Nanobody variants against a bacterial octanoyltransferase

Target octanoyltransferase: MSMVVRTLGRVDYLATVQAMQDYTARRGPQDPDLLWLCEHDRLYTQGLAGQDRHVLAPGDIPVLQSNRGGQVTFHGPGQVVAYPLIDLRRAGYYVKEYVYRIEEAVIRCLAQWGVTGHRVAGAPGIYVRPDDPGGHALLPLRPPKSPGTPAPAPDFQGLGKIAALGVKVSRHCSYHGVALNVAMDLEPFARINPCGYAGLRTVDLSTIGVRLRWDEAAQLLGRQLCIWLAP

Starting nanobody, numbered sequentially along its chain: EVQLLESGGGEVQPGGSLRLSCAASGFLSDFIMLSWYRQAPGKQREWVSTIIGDDLPFYAESVKGRFTISRDNAKNTLYLQMSSLRAEDTAVYYCAASGLSGGGSRSRDYWGQGTLVTVKP

All structures and binding effects described here are computed by a model rather than measured.

1. Introducing I52W into the binder decreases its predicted affinity for the target. In the starting design, Ile52 of CDR2 rests against the target's Leu8 and Trp36, a hydrophobic pair well suited to an aliphatic side chain. Tryptophan is also hydrophobic but much larger, so it may not fit the available space. The variant cannot be placed reliably on the target, which leaves this explanation untested. The starting design remains the best design so far.

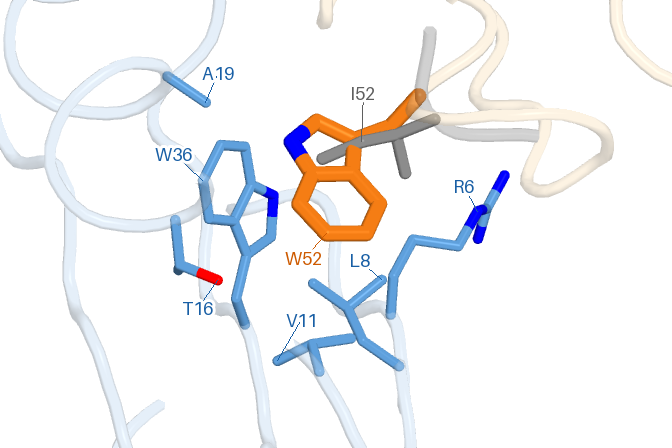
I52W near target Leu8, Ala19 and Trp36, with the old side chain in gray, the new one in orange and target residues in blue. In every panel, a dashed line is a polar contact in that particular model; a bond that most other predictions lack is treated as absent in the text.

2. G104T, in CDR3, does little to move predicted binding. The binder's Gly104 only grazes the target's Gly9 and Arg10, so there may be little to lose here. The model gives no dependable arrangement for the variant, and the contacts of the threonine are unknown. Glycine stays.

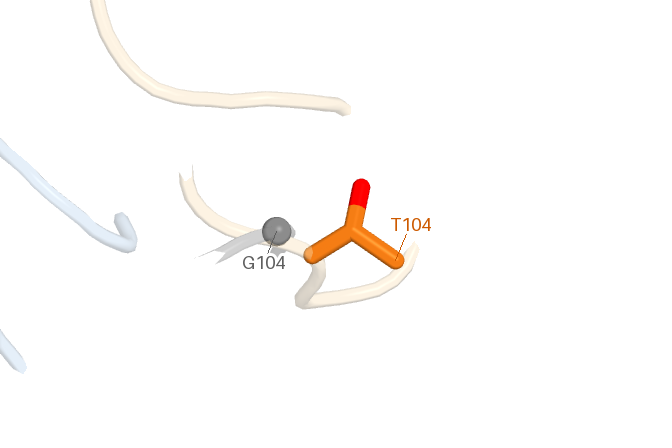
G104T, with no target residue close enough to be drawn.

3. In silico, the affinity of the variant combining L56I and G99E declines relative to the best design so far. Leu56 of CDR2 lightly brushes the target's Arg26 and Leu34, while Gly99 of CDR3 forms a hydrogen bond between its own backbone and that of target Arg10. Such a close approach may be easier for glycine than for a long, charged glutamate. However, the variant's binding mode is uncertain, and neither substitution is tested alone, so either could be responsible. Both are dropped.

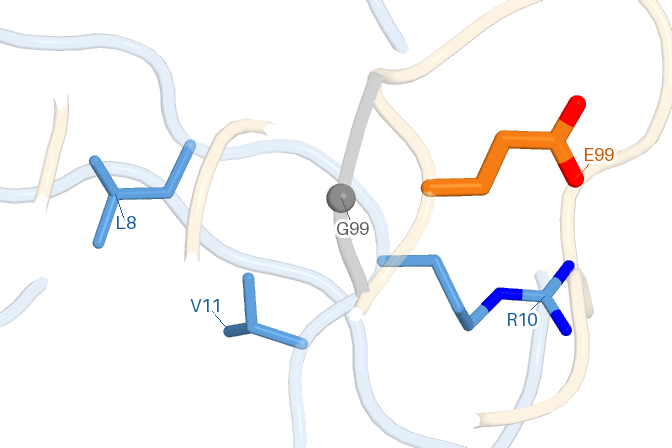
G99E near target Leu8, Arg10 and Val11, with the variant laid onto the earlier design's pose.

4. With I32T, predicted binding improves greatly. Ile32 of CDR1 lies against the target's Leu8. Threonine keeps that contact and adds a hydrogen bond to the Leu8 backbone. Both side chains branch at the beta carbon, but threonine is smaller and carries a hydroxyl, and the new bond is a plausible source of the gain: even a hydrophobic target residue offers polar partners along its main chain. This variant becomes the best design so far.

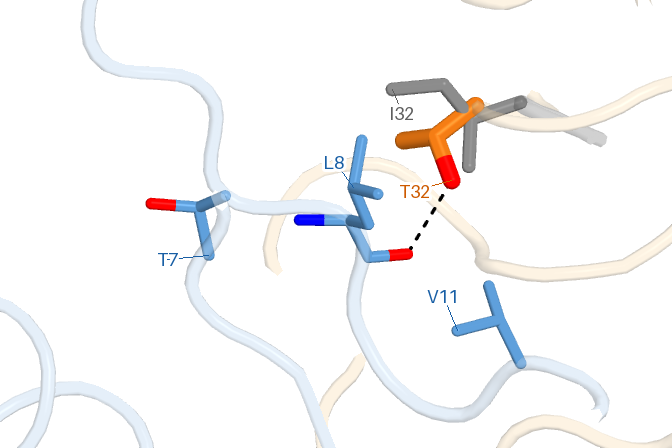
I32T beside target Thr7, Leu8 and Val11.

5. Introducing S101G into the binder leaves its predicted affinity essentially unchanged. Neither serine nor glycine at this CDR3 position makes a lasting contact with the target, consistent with a side chain that contributes little in this design. The substitution is not carried forward.

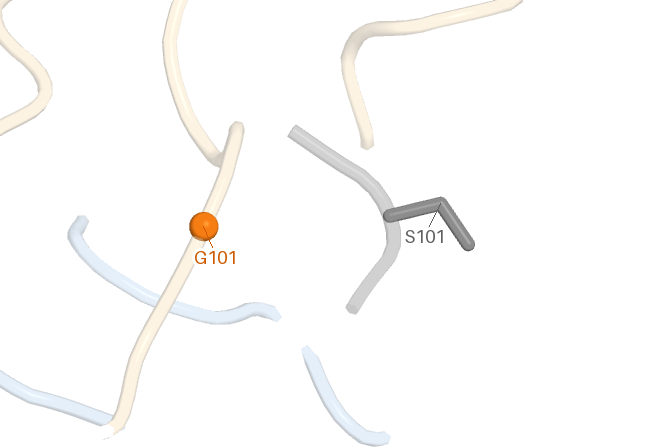
S101G, with the old binder laid onto the new pose and no target residue near enough to be drawn.

6. The CDR3 pair G102S and D109I improves predicted binding to the target. Binder position 102 has no persistent target contact before or after. Asp109, by contrast, holds a negative charge close to the target's Asp12, whereas isoleucine removes that charge and fits against target Val11 and Asp12. Elsewhere, binder Met33 gains contact with target Ala15, and binder Ser98 with target Val11. Trading repulsion for packing is the likeliest explanation, although this variant cannot separate the effects of its two substitutions. Both join I32T in the best design so far.

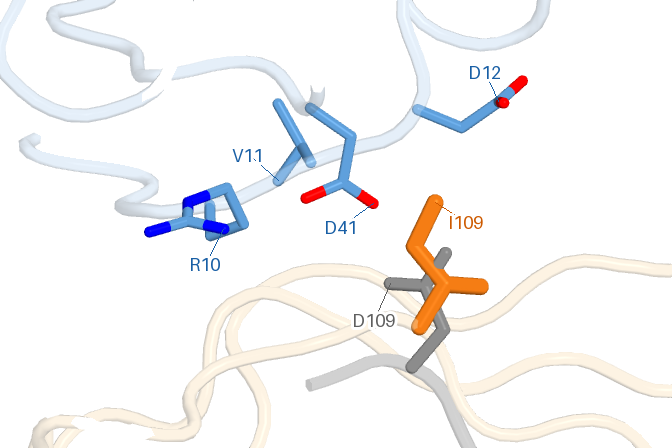
D109I among target Arg10, Val11, Asp12 and Asp41.

7. With S101G applied to this updated design, computed affinity is on par with the best design so far. The neighboring binder residue is now Ser102, but position 101 still forms no stable contact with the target as either serine or glycine. Ser101 is retained.

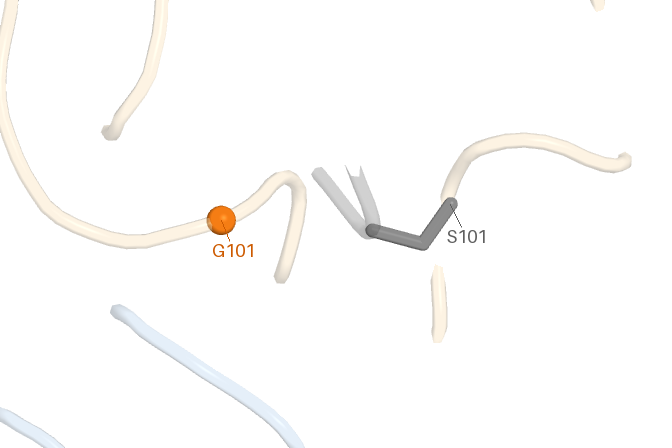
S101G, shown by laying the old binder onto the new pose, with no target residue within drawing distance.

8. With I52H, predicted binding weakens sharply. In the best design so far, the binder's Ile52 nestles against target Arg6, Leu8 and Trp36. Histidine replaces a branched hydrocarbon with a flat, polar ring, and the model yields no trustworthy structure for the complex. Taken with I52W, this suggests that the site prefers a compact aliphatic shape to a ring, and that polarity may carry a further cost. Isoleucine stays.

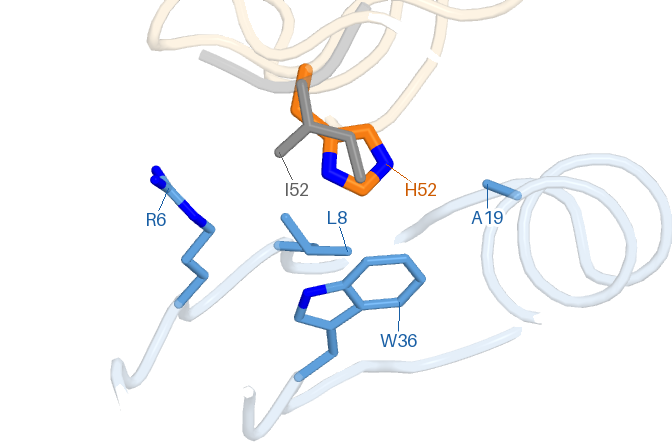
I52H near target Arg6, Leu8, Ala19 and Trp36.

9. Introducing F58T into the binder lowers its modelled affinity. Phe58 of CDR2 spans the target's helical residues Ala19, Asp22 and Tyr23 and the strand residue Trp36. Threonine still reaches Ala19 and Asp22 but loses both aromatic partners. The surrounding contacts also shift: binder Met33 trades target Thr16 for Leu8, binder Ile52 loses target Leu8, binder Asp55 forms a salt bridge with target Arg6, and binder Leu56 meets target Tyr23. The new contacts apparently do not make up for the broad surface of the phenyl ring, and the variant is set aside.

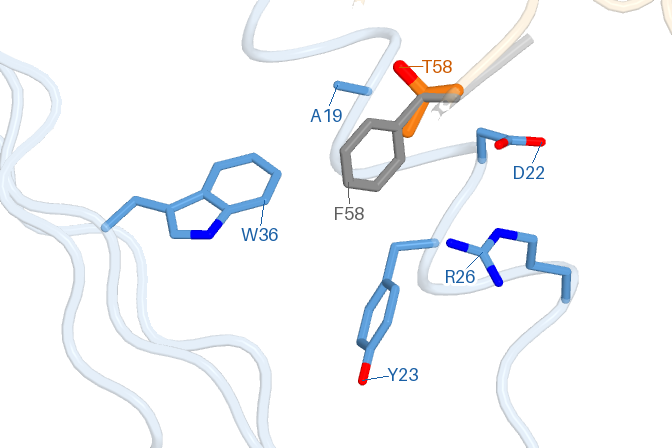
F58T facing target Ala19, Asp22, Tyr23, Arg26 and Trp36.

10. F58N, at the same position, impairs predicted binding. Asparagine keeps the contacts with target Ala19 and Asp22 and adds a hydrogen bond to target Arg26, but it too gives up Tyr23 and Trp36. Binder Leu56 now touches both of those rings, and binder Asp55 again pairs with target Arg6. Two small polar replacements thus point to the same inference: aromatic packing from this position is worth more than the contacts that form in its absence. Phe58 is kept.

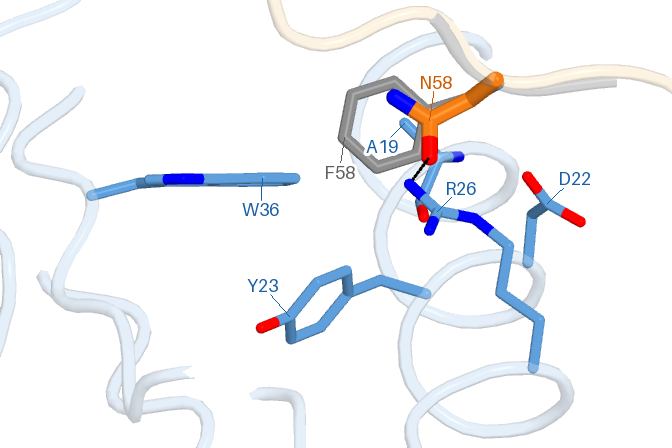
F58N facing target Ala19, Asp22, Tyr23, Arg26 and Trp36.

11. In silico, the M33F variant's affinity improves over the best design so far. Met33 of CDR1 lies against target Val11, Ala15 and Thr16, and phenylalanine keeps these partners while also reaching Leu8. A larger, more rigid side chain probably fills this mostly nonpolar patch between loop and helix more fully. Nearby, binder Ser98 exchanges its contact with target Val11 for a hydrogen bond to the backbone of target Arg10. Binder Thr32 loses both its hydrogen bond and its packing with target Leu8, so a contact that accompanies one gain need not survive the next. M33F is carried forward.

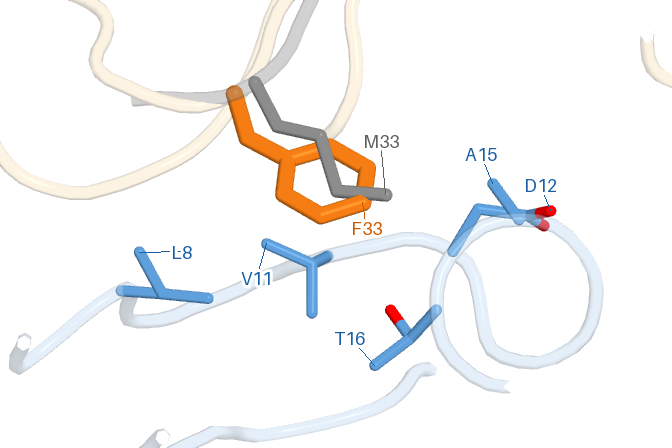
M33F among target Leu8, Val11, Asp12, Ala15 and Thr16.

12. With S101G added to the design carrying Phe33, predicted binding improves. Binder position 101 still has no sustained contact with the target before or after, so the contacts do not explain the result. Glycine may let CDR3 adopt a backbone shape that becomes useful only alongside Phe33, which would fit the two earlier neutral outcomes, but this is conjecture. The variant becomes the best design so far.

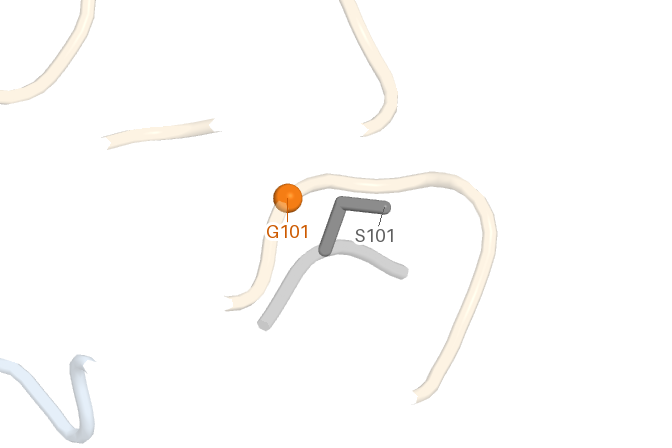
S101G, with no target residue lying close enough to appear.

13. Introducing I109V into the binder reduces its expected affinity. Ile109 contacts both Val11 and Asp12 of the target, whereas valine, shorter by one carbon, reaches only Val11. Since both side chains are uncharged, the comparison suggests that reach matters here, beyond simply avoiding a negative charge. Isoleucine is retained.

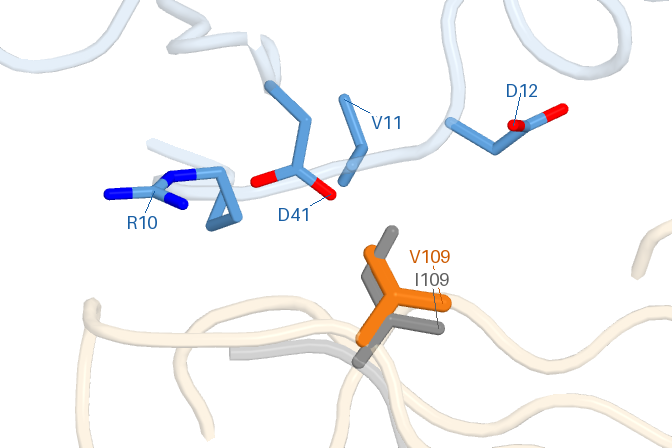
I109V beside target Arg10, Val11, Asp12 and Asp41.

14. Y59H together with I109H severely impairs predicted binding. Tyr59 of CDR2 hydrogen-bonds to target Asp22 through its backbone, a bond that histidine could in principle keep. Binder Ile109 meets target Val11 and Asp12 by packing, which a polar ring may reproduce poorly. That makes position 109 a reasonable suspect, but the variant has no reliable modelled complex, and the loss cannot be assigned to either substitution. Neither is kept.

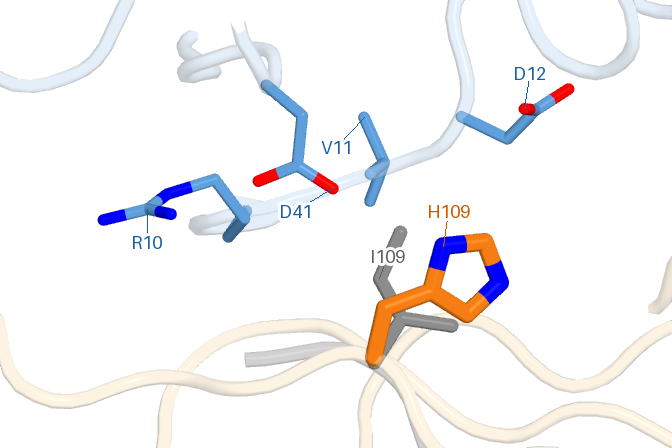
I109H beside target Arg10, Val11, Asp12 and Asp41.

The best design overall is variant 12, which carries I32T, M33F, S101G, G102S and D109I. It is predicted to bind far better than the starting design, and its interface is modelled with confidence.

Final nanobody: EVQLLESGGGEVQPGGSLRLSCAASGFLSDFTFLSWYRQAPGKQREWVSTIIGDDLPFYAESVKGRFTISRDNAKNTLYLQMSSLRAEDTAVYYCAASGLGSGGSRSRIYWGQGTLVTVKP

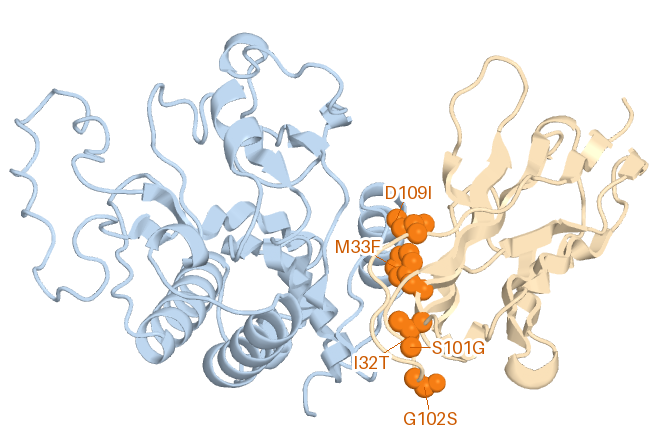
The whole final complex, with the target in pale blue, the binder in pale orange and the side chains that differ from the start as orange spheres.

The predictions favor a binder that covers the target's nonpolar patches with closely fitting side chains. Phenylalanine suits binder position 33, against target Leu8, Val11, Ala15 and Thr16, and position 58, against target Ala19, Asp22, Tyr23 and Trp36. Isoleucine suits position 52, against target Arg6, Leu8 and Trp36, and position 109, against target Val11 and Asp12. Threonine is favored over isoleucine at binder position 32, although its hydrogen bond is absent from the final model, and glycine at 101 helps only in the design with Phe33.

Other contacts support this core in the final model, though no variant tests them individually. In the framework, Trp47 lies along target Ala15, Gln18 and Ala19, Tyr37 hydrogen-bonds to target Asp12, and Lys64 forms a salt bridge with target Asp22. The backbones of binder Pro57 and Tyr59 bond to target Arg26 and Asp22, respectively. CDR3 holds the target loop from Leu8 to Arg10 through hydrogen bonds from Ser98, Gly99, Leu100 and Ser107, all involving main-chain atoms.

The predictions argue against bulky or polar rings at binder position 52, small polar residues at 58, and a shorter side chain at 109. With less certainty, because the evidence comes from paired substitutions, they also disfavor aspartate or histidine at 109, beside the target's Asp12, and glutamate in place of the binder's Gly99.